The target here is the XRCC4 N-terminal domain-containing protein from Calyptratae, a large group of flies. XRCC4 proteins are best known for helping to rejoin broken DNA. The binder is a nanobody, a single antibody domain that reaches its target mainly through three loops, CDR1, CDR2 and CDR3.

Target sequence: MATVSINKLLKKTESPEGDVKPFFYIQTKWLEDQIIIKLQDSETNNCYQGMVTIDSMKEAAAELDVPYNTYYEECRLALTTHIAMPGCTYKLDEDENALTIWKTQDGSIPMLYMEIPLRTISNHYDILDSAIDELQNKSKTLDERVDKAHKFDQNSRELLEDYRICVEEKNQLERRLLRKVAVLLNSKKQKIAELEDRLSKYEEINDNTDNDGEDETRLMDDTEGEIRPHSSKKRKAVLTESDTDTDEDDFLANTQPLTMAETA

Starting nanobody: QVKLQESGGGLVQPGGSLRLSCASSVPVSSFFLAGWYRQAPGKQRELVAGITFTGRTFYADSVKGRFTISRDDAKNTVFLQMNSLTTEDTAVYYCNAKLLTDDDFDQYWGQGTQVTVSS

Predicted starting complex, target first:
Amino acid sequence: MATVSINKLLKKTESPEGDVKPFFYIQTKWLEDQIIIKLQDSETNNCYQGMVTIDSMKEAAAELDVPYNTYYEECRLALTTHIAMPGCTYKLDEDENALTIWKTQDGSIPMLYMEIPLRTISNHYDILDSAIDELQNKSKTLDERVDKAHKFDQNSRELLEDYRICVEEKNQLERRLLRKVAVLLNSKKQKIAELEDRLSKYEEINDNTDNDGEDETRLMDDTEGEIRPHSSKKRKAVLTESDTDTDEDDFLANTQPLTMAETA
Amino acid sequence: QVKLQESGGGLVQPGGSLRLSCASSVPVSSFFLAGWYRQAPGKQRELVAGITFTGRTFYADSVKGRFTISRDDAKNTVFLQMNSLTTEDTAVYYCNAKLLTDDDFDQYWGQGTQVTVSS
Repeated sequence: MATVSINKLLKKTESPEGDVKPFFYIQTKWLEDQIIIKLQDSETNNCYQGMVTIDSMKEAAAELDVPYNTYYEECRLALTTHIAMPGCTYKLDEDENALTIWKTQDGSIPMLYMEIPLRTISNHYDILDSAIDELQNKSKTLDERVDKAHKFDQNSRELLEDYRICVEEKNQLERRLLRKVAVLLNSKKQKIAELEDRLSKYEEINDNTDNDGEDETRLMDDTEGEIRPHSSKKRKAVLTESDTDTDEDDFLANTQPLTMAETA
Repeated sequence: QVKLQESGGGLVQPGGSLRLSCASSVPVSSFFLAGWYRQAPGKQRELVAGITFTGRTFYADSVKGRFTISRDDAKNTVFLQMNSLTTEDTAVYYCNAKLLTDDDFDQYWGQGTQVTVSS
């Protein structure tokens, strides 16, 4: 609920001869009904604590004729910036009882924009302790984010590896199925070729009743090699036994549908 | 512990005046901020006036110019002078004090005093 900011705010200084610029350490705690401020002045080392109620800020905004939401955000920015805002002068009043922020509009007289009542406190370590606690909390949060990032990266690598294995298993299943289909198709093609050979023999018998037996010599239609073996019809049946060698995706690449491999 | 007791409320006609007092069991000079709030029936509690430990005062727009907050360290009391009252000022008025601690401010409320403006 409460927002706590801790910053080092450089003051405007007229004297540039100094090597170290004056600054404030400021801690602001932004509550629903009030803003609590702790302040340490680098020039005096005095520490202060004060508060401003939201009700008093609404009155201040009305007196300045500024919409409250605009006034609130400008005050938040003015107290949480690392460098004095342009056109603004930050002062501890003469009695060190208030931090005042004076704003100059385009050539006009500086006007009091914000006043924060302060009282001196004796605890000089409150802001430093808060800053160390905040640093430790941020370091712990960063360690947690790094650990989550490592776990996400590891899980993503595992998921990618699981996906790769799944794809490989799918591809192997497809190859196995296609091999089995090819064996089945080749078996059916062999059966068809066998049945067609039987049919051709019936057609030859019928033609022989019309033409007699001279056709057996014409079955050697391609005889550039001069041979007499007509036993090739029997060897045609033998040709259907052949081998399918590799089973890994070579089915479509290296064989014709008619070349049958004898699979176990 | 800090006790705040309001007094001075009551019934008043429009245009009249009342002075509320807030007596404290601790010195009012120790208050970082003292104030008066009011709450009409069915409405949220709202600021009426405040006074810082340095004596700076601030007021709600609705009461500015009519009400005056003051602190009297010798009497150990915070006052609210209310002039030119209207029926819109009818509410329970509460005294509030904030005291500085190491990490935060302790806040204390009185029991409230009824102010009724009617003819």

Residue numbers simply count along each chain as shown, so they will not match standard antibody numbering schemes. Every structure below is a model, and every verdict on binding was calculated, not measured at the bench; whether any of these designs really binds is unknown.

In the starting model, the nanobody lay across neighboring strands of the target and reached a helix at one edge. Its F32 (CDR1) and F105 (CDR3) both packed against the strand residues G50 and M51 of the target. F32 also met target P117 and R119, while F105 also met I36 and Q49. From CDR2, F53 covered target N97, L118 and R119, and F58 rested on S56 at the helix. Charge framed this greasy center: binder R56 paired with target E115, K64 with E59 and E63, and D103 with K38.

The first round combined two substitutions, T to I at position 54 and F to L at position 105. T54 had packed on target N97, and F105 had filled the space over I36, Q49, G50 and M51. Predicted affinity decreased sharply, so the starting design remained the running best. The model offered no trustworthy placement for either new side chain. Leucine is greasy but lacks an aromatic ring, which may matter at 105, though the pair cannot show which change did the harm.

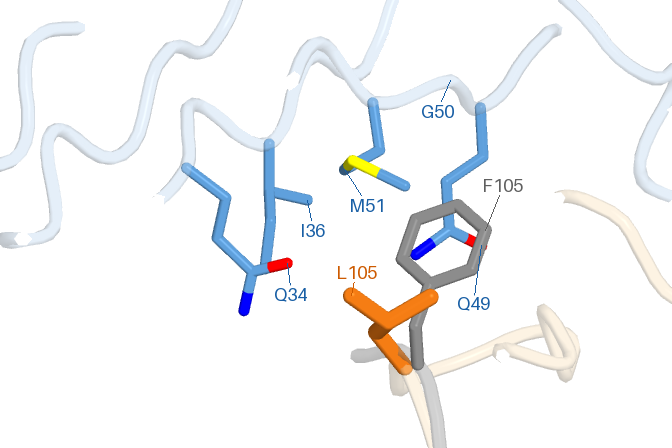
F105L in close-up, with the old side chain gray, the new one orange and target residues Q34, I36, Q49, G50 and M51 blue. Here and below, any dashes link polar atoms that lie close in one sampled model; the text counts only contacts that most of the models share.

Next came D to E at position 104 in CDR3, where the aspartate had packed on target I36. This substitution is expected to enhance affinity by a large margin, and it was carried forward. The contacts do not readily explain why. E104 kept the negative charge but only brushed target Q49. Elsewhere, the backbone of S30 gained a hydrogen bond to target R119, and F53 now reached P117 as well, so the benefit may lie in how the whole nanobody settled.

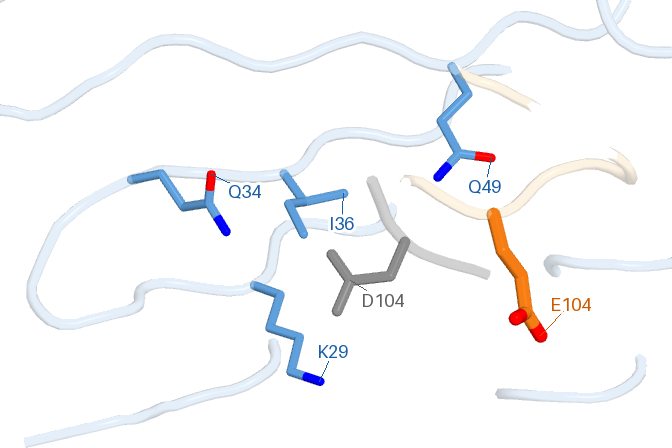
D104E in close-up, with target residues K29, Q34, I36 and Q49.

The following round paired T to S at position 57 with F to Y at position 105. T57 made only slight contact with target E59; F105 still packed on I36, Q49, G50 and M51. The double variant is expected to reduce affinity greatly, and neither change was kept. Again the new side chains could not be placed with confidence. Tyrosine keeps the ring but adds a polar hydroxyl, which may suit this largely nonpolar spot poorly. Because T57S came along with it, that remains a suspicion.

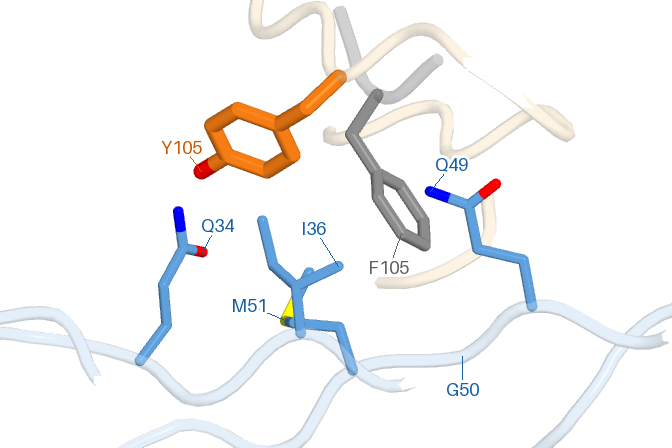
F105Y in close-up, the variant laid onto the earlier design's pose, with target residues Q34, I36, Q49, G50 and M51.

Position 33 in CDR1 was then changed from L to D. The leucine had packed on target M51. With aspartate there, predicted affinity fell steeply, and L33 stayed. D33 still sat against M51, and there were even gains nearby: a hydrogen bond from the backbone of F31 to target R119, and packing of T52 on P117. A likely reason for the loss is the negative charge, which is a poor partner for a nonpolar methionine.

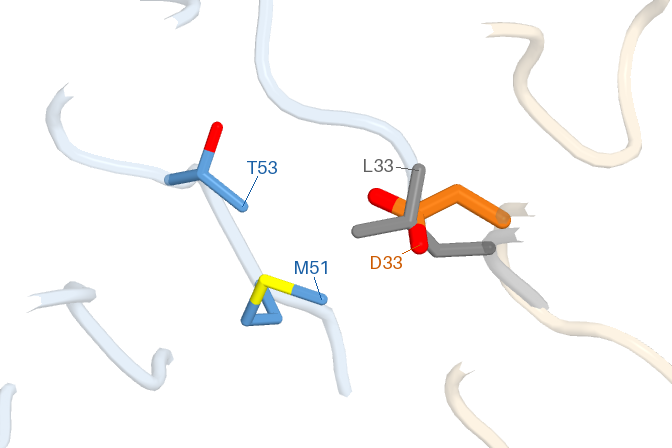
L33D in close-up, with target residues M51 and T53.

In CDR2, F58 lay against target D55 and S56 when it was replaced by W. Predicted affinity increased, and W58 joined E104 in the running best. The larger aromatic surface spread over T53, D55, S56 and E59, which probably accounts for much of the gain. K98 also picked up a hydrogen bond to target Q34, while L33 lost its packing on M51.

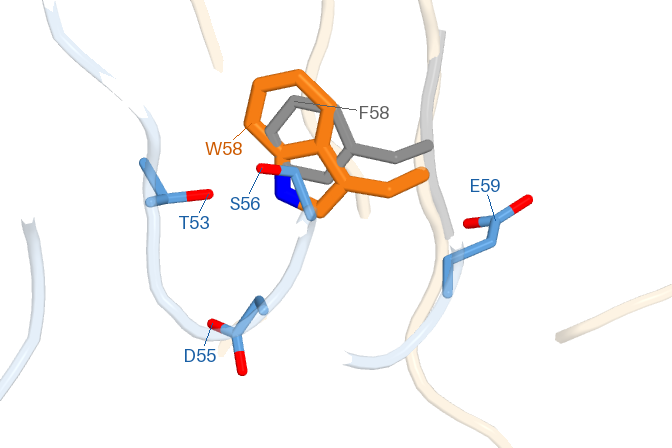
F58W in close-up, with target residues T53, D55, S56 and E59.

The next substitution was another F to W, this time at position 31 in CDR1, where the phenylalanine grazed target R119. Predicted affinity was essentially unchanged, and F31 was retained. W31 formed a hydrogen bond to R119 through its backbone, and neighboring F32 gained packing on L118. The larger ring itself found no new partner on the target, which may be why extra size brought nothing here.

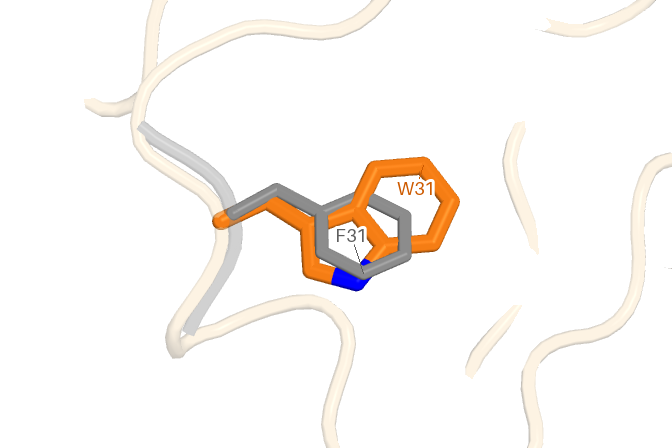
F31W in close-up, where no target residue is close enough to be drawn.

Attention returned to position 58, now changed from W to Y. W58 had been covering target T53, D55, S56 and E59. The smaller ring is expected to reduce affinity, and the tryptophan was kept. Y58 packed on S56 alone, so lost surface is a plausible cause. Other things shifted too: the hydrogen bonds from the S29 backbone to R119 and from K98 to Q34 disappeared, and binder D103 came near target D126, a pairing of like charges.

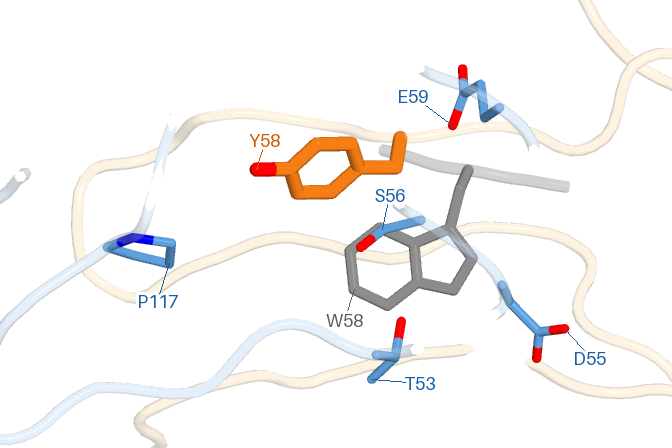
W58Y in close-up, with target residues T53, D55, S56, E59 and P117.

Two distant positions changed together in the round after that: F to M at 53 and D to I at 103. F53 had packed on target N97, P117, L118 and R119, and D103 on I121. Predicted affinity dropped heavily, and both originals were kept. Neither replacement had a reliable modelled position. Methionine gives up an aromatic ring and isoleucine gives up a charge; either loss could be to blame, and this round cannot separate them.

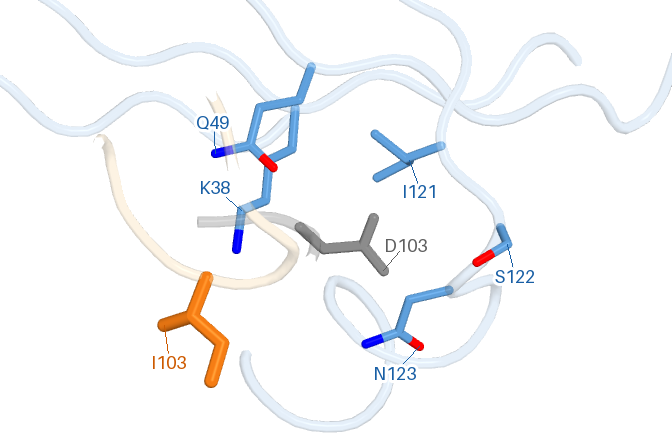
D103I in close-up, the variant laid onto the earlier design's pose, with target residues K38, Q49, I121, S122 and N123.

W to Y at position 58 then reappeared, this time alongside L to I at position 33. L33 lightly touched target M51 and T53, while W58 held its broad patch on T53, D55, S56 and E59. The pair left predicted affinity about level with the running best, which did not change. I33 made the same light contacts as leucine. Y58 kept D55, S56 and E59 and gained a hydrogen bond to T53. Since W58Y alone had been predicted to weaken binding, I33 may have offset that loss, although its contacts do not show how.

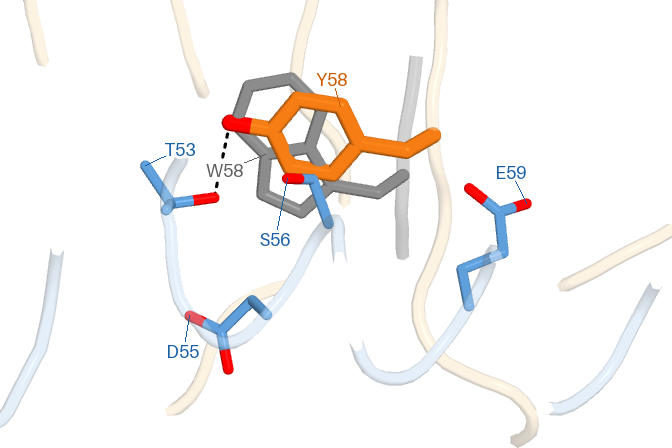
W58Y in close-up, with target residues T53, D55, S56 and E59.

CDR1 next took two substitutions at once, S to L at position 30 and F to Y at position 32. S30 barely met target R119, whereas F32 packed on G50, M51, P117 and R119. Together they are expected to reduce affinity severely, so S30 and F32 remained. No dependable pose emerged for either new residue. One adds a greasy side chain and the other a polar hydroxyl, and the result alone does not say which mattered.

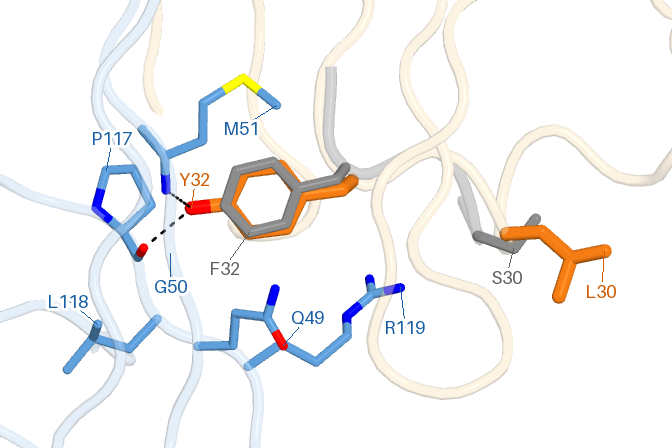
S30L and F32Y in close-up, with target residues Q49, G50, M51, P117, L118 and R119.

At position 59 in CDR2, Y was exchanged for L. The tyrosine had contributed a hydrogen bond from its backbone to target E59. Predicted affinity decreased by a wide margin, and Y59 was kept. L59 held no lasting contact with the target, and the disturbance spread: the hydrogen bonds from the S29 backbone to R119 and from K98 to Q34 vanished, as did the packing of D103 on I121. Leucine has a backbone too, so the loss suggests that the loop shifted, but the contacts do not reveal why.

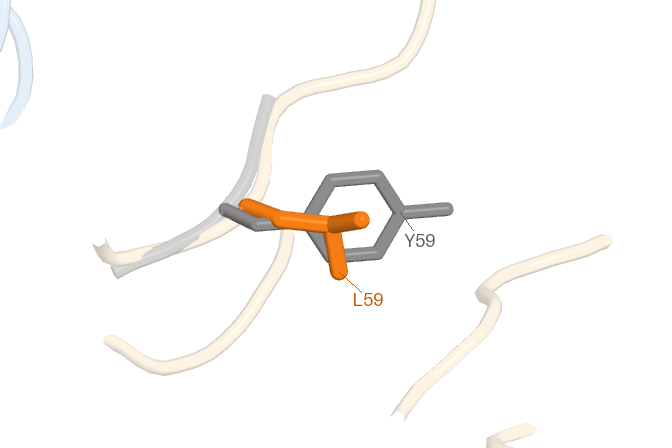
Y59L in close-up, the old binder laid onto the new pose, where no target residue is close enough to be drawn.

F to Y at position 32 was then tried by itself, in place of the ring that packed on target G50, M51, P117 and R119. Predicted affinity again fell a long way, and F32 stayed. This shows that the tyrosine is predicted to be harmful even without S30L. Yet Y32 kept all of that packing and added hydrogen bonds to the backbone of M51 and P117. K64 lost its salt bridge with E59, and K98 its bond to Q34. The cost of burying a polar hydroxyl may outweigh the new bonds, but the contacts alone would not have foretold this result.

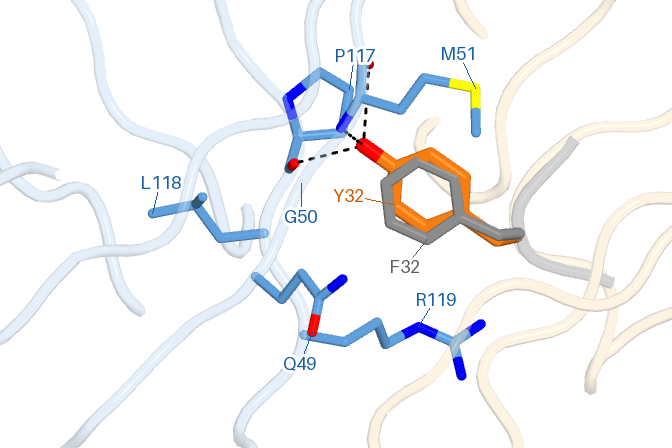
F32Y in close-up, with target residues Q49, G50, M51, P117, L118 and R119.

Another CDR2 substitution replaced R with A at position 56, where the arginine lightly touched target A60 and E115. The change is expected to reduce affinity strongly, and R56 was retained. The model could not settle on a position for A56. Alanine removes the positive charge that can attract E115, a reasonable explanation for the loss.

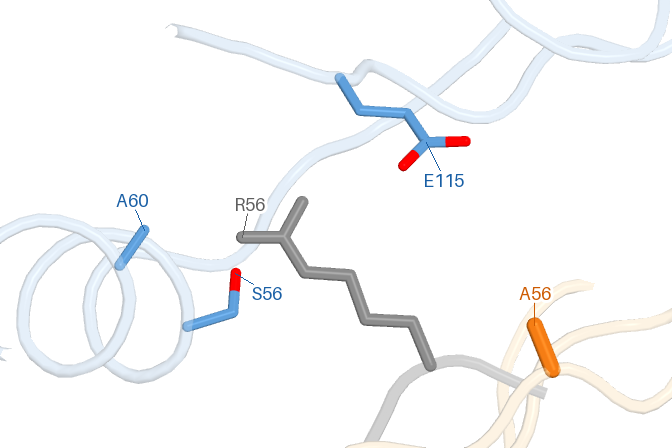
R56A in close-up, with target residues S56, A60 and E115.

The next round joined L to I at position 33 with T to V at position 52. Both original residues touched the target only lightly, L33 at M51 and T53, and T52 at P117. Predicted affinity increased, and both substitutions entered the running best. I33 now packed on M51 and V52 on P117, while K98 lost its hydrogen bond to Q34. Valine is less polar than threonine, which may suit the proline, but the two changes were not tested apart in this background.

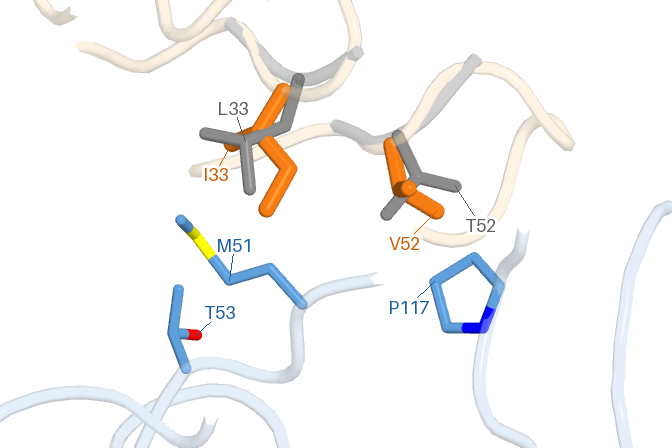
L33I and T52V in close-up, with target residues M51, T53 and P117.

That was the last round, and its design is the overall best. It carries L33I, T52V, F58W and D104E, and its predicted affinity is far above that of the starting nanobody.

Final nanobody: QVKLQESGGGLVQPGGSLRLSCASSVPVSSFFIAGWYRQAPGKQRELVAGIVFTGRTWYADSVKGRFTISRDDAKNTVFLQMNSLTTEDTAVYYCNAKLLTDDEFDQYWGQGTQVTVSS

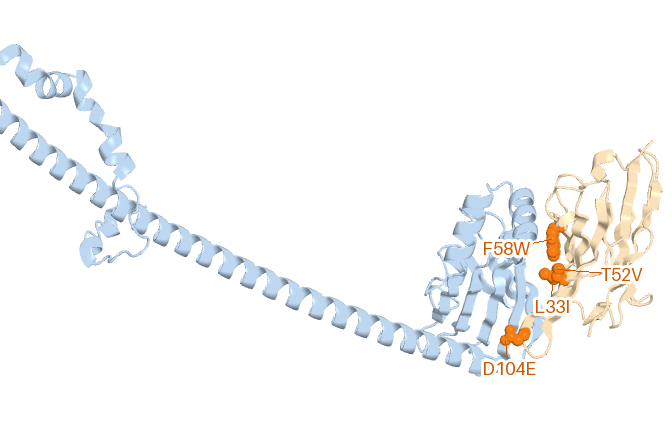
The whole final complex, with the target pale blue, the binder pale orange and the side chains that differ from the start shown as orange spheres.

Taken together, the predictions favor a binder that presents a nonpolar, largely aromatic surface to this target's strands. F32 is the clearest case: it covers G50, M51, P117 and R119, and tyrosine was predicted to be much worse there even alone. F105, over I36, Q49, G50 and M51, and F53, over N97, P117, L118 and R119, look similarly important, but their replacements were tested only in company. Position 33, facing M51, calls for a greasy side chain and not an acid. Isoleucine is promising there, as is valine at 52 against P117, with the credit still shared between them.

At the helix edge, position 58 favors a broad aromatic, and tryptophan did better than phenylalanine or, when tested alone, tyrosine. Y59 is best left in place for its backbone bond to E59. Charge belongs around the rim: R56 near E115 should stay positive, and glutamate is preferred over aspartate at 104, for reasons the contacts leave open. D103 packs on I121 and its side chain bonds to the backbone of N123 in the final model, so it is worth keeping, though its own contribution was never isolated. Above all, the predictions advise against putting a charge opposite M51, trimming the aromatic at 58, or assuming that an added hydrogen bond will repay a hydroxyl placed in the greasy center.